Shaping a small helical binder for a yeast methionine sulfoxide reductase

The target is peptide-methionine (S)-S-oxide reductase from a budding yeast of the Saccharomycetales, an enzyme that repairs oxidized methionine. Its binding site is built from helices and loops and is rich in aromatic side chains, with charged groups among them. A 68-residue minibinder meets this surface with its third and fourth helices. All structures and effects on binding described here come from computer prediction, not from experiment.

Target sequence: MSQKRPTSLRFITSFPRFPKRSFFTMPVVSSLISSNIKKSPQDKVVTVAGGCFWGLEYIYKMHFKDRIVDTQVGFANGNLSNPTYKEVCQGLTYHAEVLQIAYNPEVISYKELIDFFFLVHDPTQDDGQGPDIGTQYRSAVFYLDEEEKEIAEQSLAETQKKWFPHHEIVTQVEKLTSYWDAEDYHQEYLIKNADGYHCPTHVLRTEPKAISV

Starting binder: QNNADVKRLLKNPKNVSREDIRKLIEQGMSKAKFYAEAEENVDDKDEVIRLMSMFKKVRAEIEEERRQ

The predicted pose of the binder on its target:
């Protein structure tokens, strides 16, 4: 990705001067980080895709508890702005179902969060996760900068060697270009509804994947 | 016709059973089509998501049975 970096925006004359509803609505624009995720300015956010975001959110929150700050589930890197779950569910938007995790880097590292990601889903399945088939269920790490890219690639290579010596990890490591929150009723779904659908591959791996015939 | 069958079931969404959903899946009902029918025919969004969760559970059970 070549480019000139944009000039500093210290001139904030582009801020709207219409706080009193001079315009009827502001257009909905994508941001790279959920506007609803709770975080302090020093917190960072990781974005990962590993199948149904209900199960992915659940296993991160149950495992890390207070070591992470907050989570949100949503859609990333697809071809449709402000998508609904219905639209993504059709499998035609190329959006991935994703989890965003806010974390304090003084408490837990990006590396630890990515190492865990590879161990709590099947990263060797193309365009699906367990019984969920479609590009919206693909395995991916969506990085924000080159440091995150390098750490994700390191974690992938280490995981490939130790945990999946006989199966290729197919996880996409790509730059986050868009993110949209899923509807509120998807947030923390399995915490609110413990008997809901838990993806069967969202289980912490404790041994390397065996050769299969 | 599968559309007519699912619309009839969704008139009373609280009465939709796991066996009803299994029959729909065995007849070729996809997740996307089931969600679209539920959203069109069920007013309560929490109920729509509950039905989707049930659909996914039944589909996962069918896949597990095939592995046995």
């Amino acid at each position: 990705m070549s480019q000139k970096r944009p000039t500093s925006l210290r001139f904030i004359t582009s801020f709207p001067r219409f706080p009193k509803r001079s315009f009827f609505t502001m257009p909905v624009v994508s941001s790279l980080i959920s506007s609803n995720i709770k975080k302090s300015p020093q917190d960072k956010v990781v974005t990962v895709a590993g199948g149904c975001f209900w199960g992915l959110e659940y296993i991160y929150k149950m495992h890390f508890k207070d070591r992470i700050v907050d989570t949100q589930v949503g859609f990333a890197n697809g071809n449709l702005s402000n998508p609904t779950y219905k639209e993504v569910c059709q499998g035609l938007t190329y959006h991935a179902e994703v989890l965003q995790i806010a974390y304090n880097p003084e408490v837990i590292s990006y590396k630890e969060l990515i190492d865990f990601f590879f161990l709590v889903h099947d990263p060797t399945q193309d365009d699906g996760q367990g019984p969920d088939i479609g590009t919206q269920y693909r395995s991916a790490v969506f990085y924000l900068d080159e440091e995150e890219k390098e750490i994700a690639e390191q974690s992938l290579a280490e995981t490939q060697k130790k945990w999946f010596p006989h199966h290729e990890i197919v996880t996409q490591v790509e730059k986050l270009t868009s993110y949209w929150d899923a509807e509120d009723y998807h947030q923390e779904y399995l915490i609110k509804n413990a008997d809901g659908y838990h993806c069967p591959t969202h289980v912490l791996r404790t041994e390397p994947k065996a050769i299969s015939v | 016709q599968n559309n007519a069958d699912v619309k009839r079931l969704l008139k009373n969404p609280k009465n939709v059973s796991r066996e009803d959903i299994r029959k729909l899946i065995e007849q070729g009902m996809s997740k996307a089509k089931f969600y679209a029918e539920a959203e069109e025919n069920v007013d309560d969004k929490d109920e729509v998501i509950r039905l989707m969760s049930m659909f996914k559970k039944v589909r996962a059970e069918i896949e597990e049975e095939r592995r046995q």

Each candidate is made from the best design so far and compared with it, beginning with the starting binder. Mutations always refer to the binder.

The first candidate combines A36Q and S53I. Binder Ala36 grazes target Lys86, while Ser53 rests against the target's Trp54 and Tyr189 and hydrogen bonds to its Tyr197 backbone. The pair is predicted to diminish binding sharply, and no reliable pose emerges. Isoleucine cannot supply that hydrogen bond, a plausible cause, although the glutamine may also contribute.

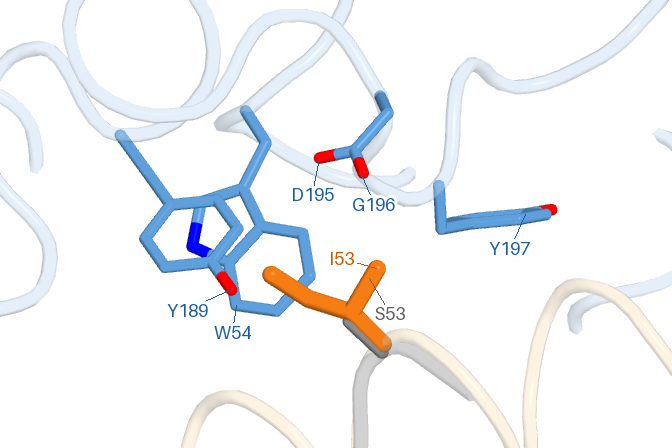
S53I laid onto the earlier pose near Trp54, Tyr189 and Tyr197, with the old side chain gray, the new one orange and target residues blue. In every panel, a dashed line is a polar contact in that particular model; the description keeps to bonds found in a majority of the models.

A32Y enlarges a helix 3 alanine that only brushes target Cys89 and Gln90. Predicted binding stays about the same, and Ala32 is retained. The tyrosine lies against both residues, so there seems to be room here but little reward for filling it.

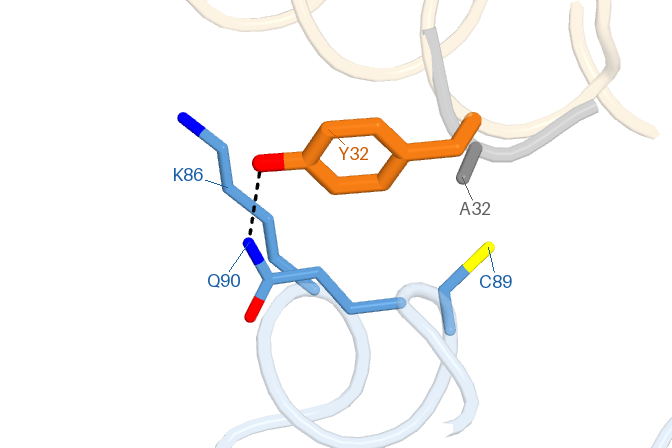
A32Y beside target Lys86, Cys89 and Gln90.

I49T alters a helix 4 isoleucine nestled among the target's Trp54, Tyr185 and Tyr189. This candidate underperforms in silico, and its placement becomes uncertain. Threonine is smaller and more polar, and probably suits the aromatic cluster less well.

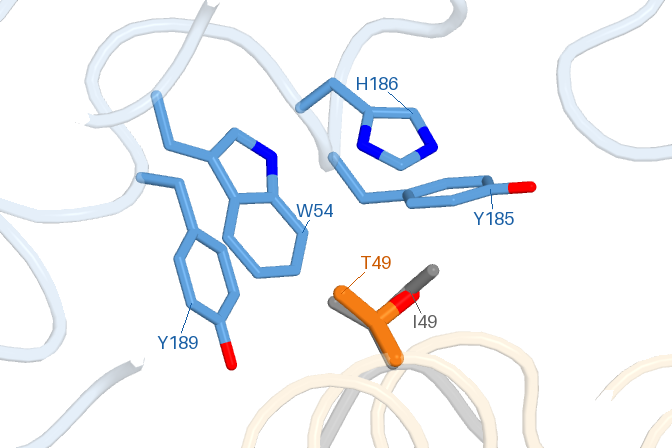
I49T among target Trp54, Tyr185, His186 and Tyr189.

Next come E39R and E63N. Binder Glu39 forms a salt bridge with target Lys86, whereas Glu63 has no stable partner on the target. Together they are expected to reduce affinity greatly, leaving no dependable pose. Arginine would put a positive charge beside the lysine, a likely penalty, though neither mutation is tested alone.

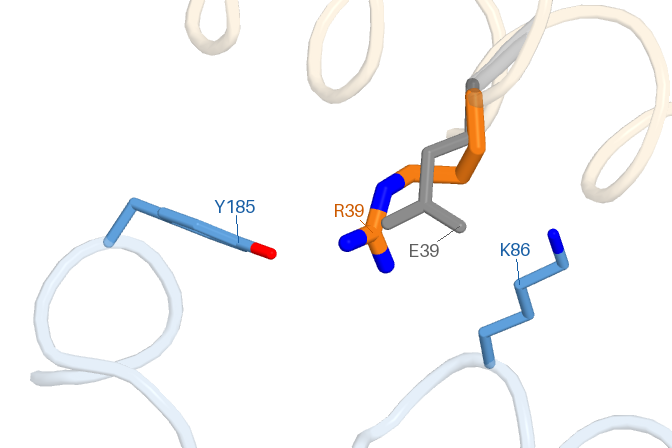
E39R laid onto the earlier pose near target Lys86 and Tyr185.

K31R and R59K exchange one basic residue for another. Binder Lys31 touches target Cys89 and hydrogen bonds to Tyr137, and Arg59 pairs with target Asp132. The candidate is predicted to bind worse, again without a trustworthy pose. Since both charges are preserved, side-chain reach or hydrogen-bond geometry may matter at one or both positions.

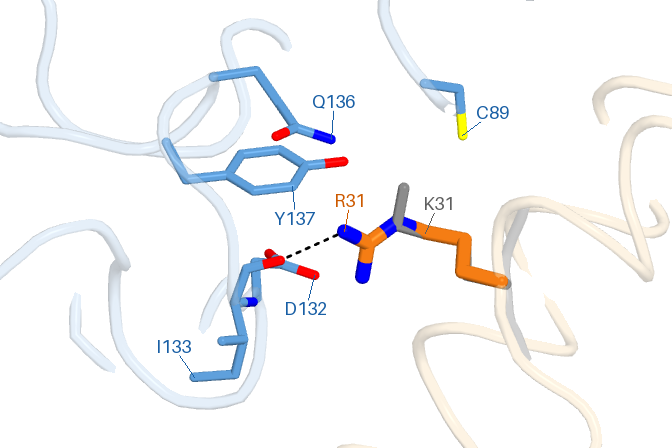
K31R near target Cys89, Asp132 and Tyr137.

E63W replaces the helix 4 glutamate that makes no lasting contact with the target. It is predicted to boost binding greatly and becomes the best design so far. The tryptophan lies against the target's Gly130, Pro131 and Pro200, and binder Ala60 now reaches Pro200 too. Proline rings and exposed glycine backbone make good partners for a broad aromatic face, which likely gives this end of the helix an anchor.

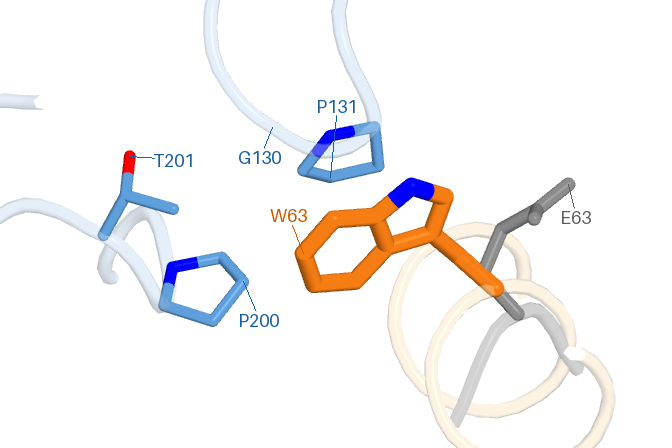
E63W with target Gly130, Pro131, Pro200 and Thr201.

One position along, E64M changes a glutamate that skims target Pro200. Expected affinity hardly moves, so Glu64 stays. Methionine does settle against the proline, but this extra contact apparently adds little.

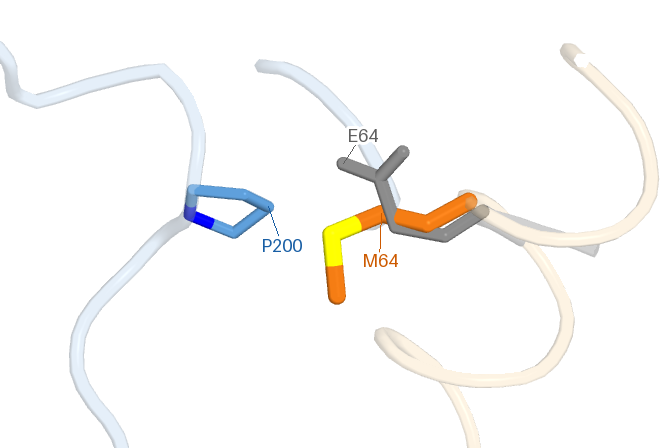
E64M next to target Pro200.

R50Q and M52F affect two marginal binder residues: Arg50 lightly touches target Tyr189, and Met52 grazes Tyr85 and Cys89. The pair makes no clear difference in silico and is set aside. Gln50 remains peripheral and Phe52 presses against Tyr85 and Cys89. Binder Lys56 gains a salt bridge to Asp132 but loses its hydrogen bond to Tyr85, and Lys31 loses its bond to Tyr137, so gains and losses may cancel.

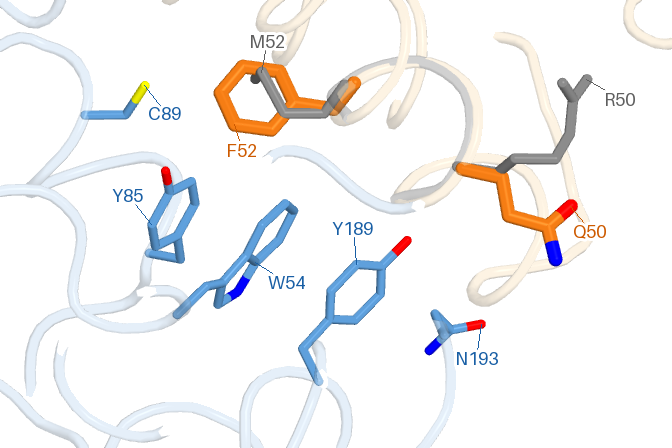
M52F and R50Q near target Trp54, Tyr85, Cys89 and Tyr189.

W63Y and E64A change the tryptophan on the target's glycine and prolines, along with the glutamate at the edge of Pro200. Binding is predicted to be much worse. Tyr63 still covers Gly130 and Pro131, but binder positions 60, 63 and 64 all lose hold of Pro200. The smaller ring probably cannot span both loops, although a contribution from Ala64 cannot be excluded.

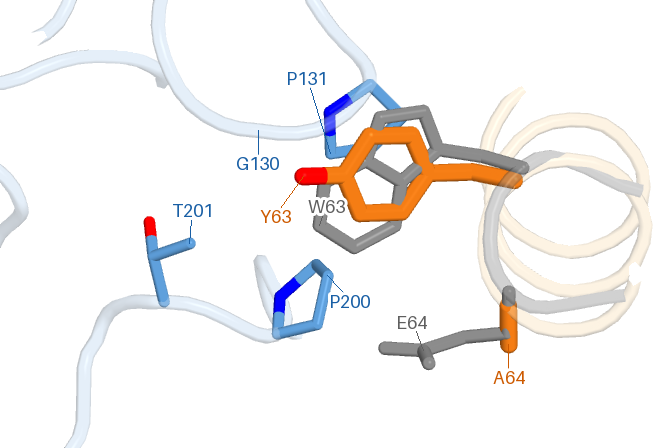
W63Y and E64A with target Gly130, Pro131 and Pro200.

Y35L and I49L place a leucine on each contacting helix. Binder Tyr35 lies against target Tyr85 and Lys86 and hydrogen bonds to Tyr185, while Ile49 occupies the aromatic cluster. This candidate outperforms in silico, and both mutations are carried forward. Leu35 gives up the hydrogen bond but adds Cys89, Leu49 touches Tyr185, His186 and Tyr189, and binder Glu39 comes to rest on Lys86. A better nonpolar fit is a reasonable explanation, though the credit cannot be divided.

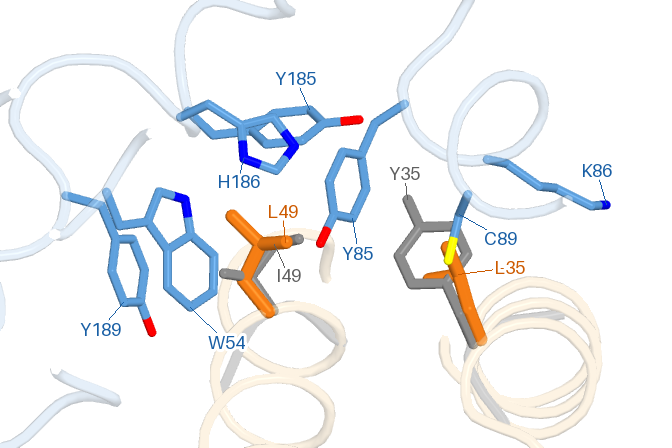
I49L and Y35L among target Tyr85, Lys86, Cys89, Tyr185, His186 and Tyr189.

A32L and L49F enlarge the alanine now resting on target Cys89 and Gln90 and the leucine against Tyr185, His186 and Tyr189. The combination is expected to reduce affinity. Leu32 keeps the same partners, while Phe49 shifts toward Tyr85 and meets Tyr189 through a backbone hydrogen bond instead of packing. Because position 32 earlier accepted tyrosine, an ill-fitting phenylalanine is the likelier cause, though unproven.

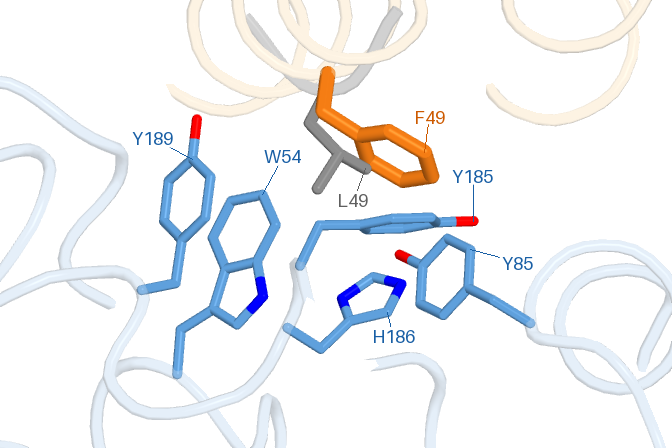
L49F among target Trp54, Tyr85, Tyr185, His186 and Tyr189.

M52L replaces a methionine that has no persistent target contact in this design. The prediction is essentially unchanged, and Met52 remains. Leucine reaches the target's Trp54 and Tyr85, showing that a new contact need not bring a computed benefit.

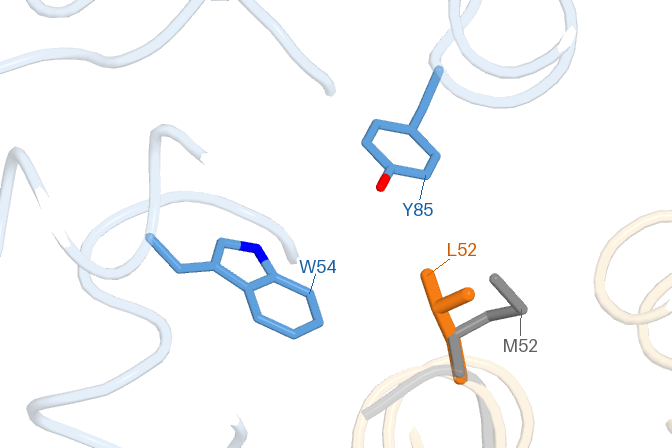
M52L beside target Trp54 and Tyr85.

S53I is now made alone, replacing the serine that sits against target Trp54 and Tyr189 and bonds to the Tyr197 backbone. It is predicted to diminish binding severely. Isoleucine keeps the aromatic contacts but loses the hydrogen bond, and binder Lys45 and Leu49 slip away from Tyr185 and His186, respectively. The branched side chain probably both leaves a backbone group unsatisfied and displaces the helix.

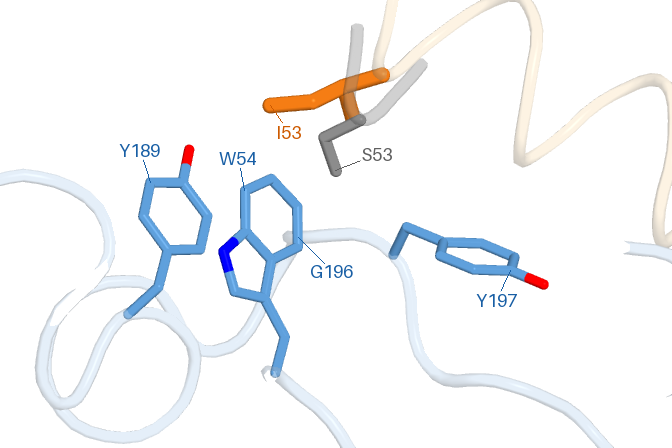
S53I with target Trp54, Tyr189, Gly196 and Tyr197.

K31E and E39D reverse one charge and shorten another side chain. Binder Lys31 contacts target Cys89 and hydrogen bonds to Tyr137, and Glu39 leans on Lys86. The pair is expected to enhance affinity and gives the new best design so far. Glu31 keeps the lysine's contacts despite lying near the like-charged Asp132, and Asp39 forms a salt bridge with Lys86. Binder Lys56 gains a hydrogen bond to Tyr137, and Arg59 a salt bridge to Asp132. The benefit may come from this wider polar network and cannot be assigned to either mutation.

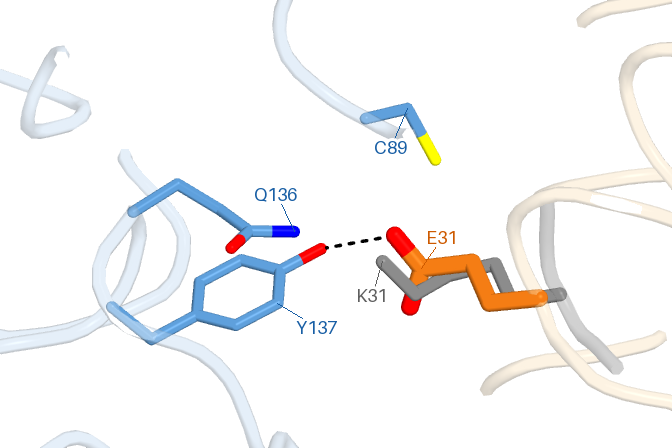
K31E near target Cys89, Gln136 and Tyr137.

E31G and A36G remove the side chains of the glutamate that contacts target Cys89 and Tyr137 and the alanine that brushes Lys86. The result underperforms in silico. Gly31 loses Tyr137 and scarcely reaches Cys89, while Gly36 stays marginal. Lost contacts could explain this, as could glycine's tendency to destabilize helices.

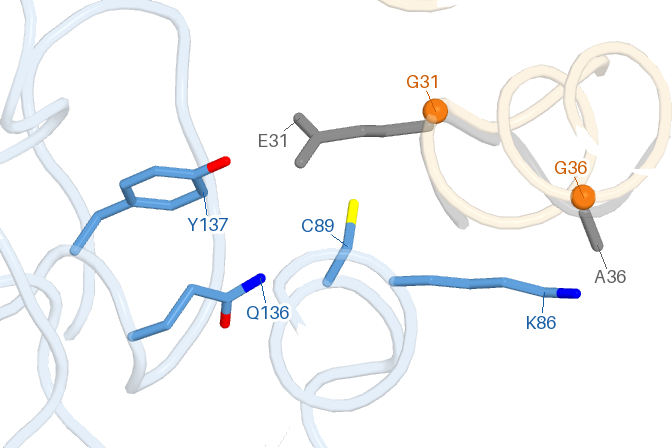
E31G and A36G near target Lys86, Cys89 and Tyr137.

K45P and M52L change a lysine lying on target Tyr185 and the methionine without a steady partner. Predicted binding is comparable, and neither is adopted. Proline keeps the Tyr185 contact, suggesting that the lysine's charge is dispensable. Leu52 meets target Tyr85, while binder Lys56 loses its hydrogen bond to that residue.

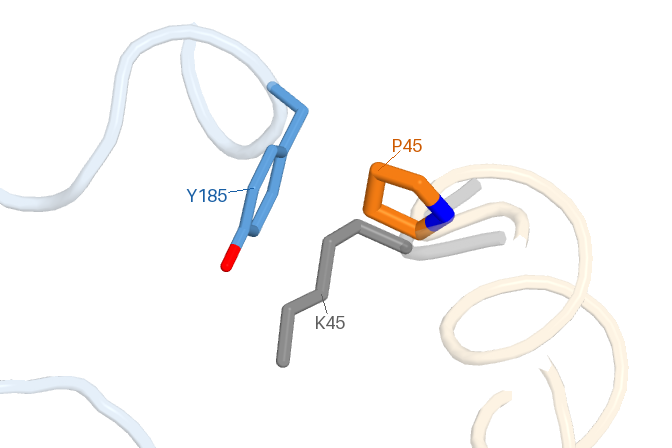
K45P against target Tyr185.

M52L is then made by itself in the current design, where Met52 still lacks a stable contact. Expected affinity is about level, so methionine is kept. Leucine touches target Tyr85, but binder Glu31 loses its packing against Tyr137, perhaps an even trade.

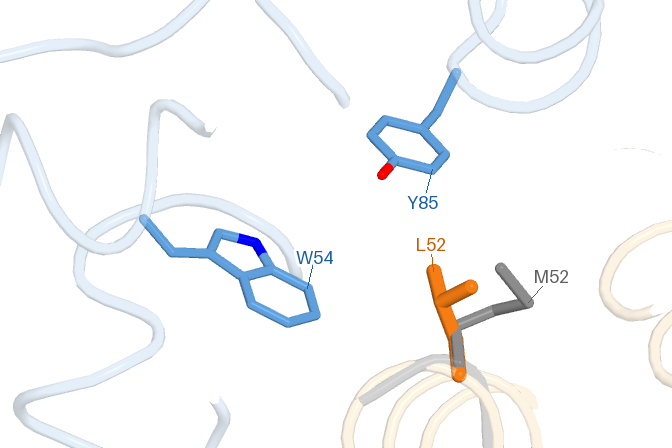
M52L with target Trp54 and Tyr85.

The best design overall carries K31E, Y35L, E39D, I49L and E63W. It is predicted to bind far better than the starting binder, with a confidently modelled interface.

Final binder: QNNADVKRLLKNPKNVSREDIRKLIEQGMSEAKFLAEADENVDDKDEVLRLMSMFKKVRAEIWEERRQ

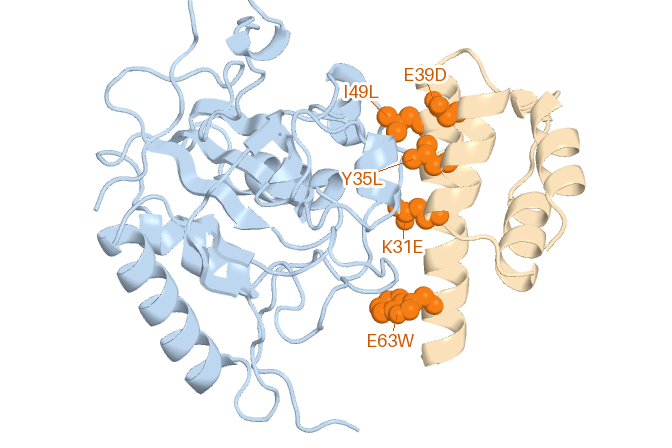
The final complex, with the target pale blue, the binder pale orange and side chains that differ from the start shown as orange spheres.

On binder helix 4, the predictions favor tryptophan at 63, spanning the target's Gly130, Pro131, Pro200 and Thr201, with Ala60 alongside. They favor serine at 53, small and able to bond to the Tyr197 backbone, and a medium aliphatic residue such as leucine at 49, among Trp54, Tyr185, His186 and Tyr189. The preferred model also keeps binder Lys56 bonded to Tyr85 and Tyr137, Lys57 to the Asp195 backbone, and Arg59 paired with Asp132. On helix 3, the favored combination is leucine at 35 against target Tyr85, Lys86 and Cys89, aspartate at 39 facing Lys86, and glutamate at 31 bonded to Tyr137.

The predictions argue most directly against isoleucine at binder position 53 and threonine at 49. On evidence from paired mutations, they also discourage a smaller ring at 63, phenylalanine at 49, a positive charge at 39 and glycines in helix 3. Extra nonpolar contact at 32, 52 or 64 brings no clear predicted gain.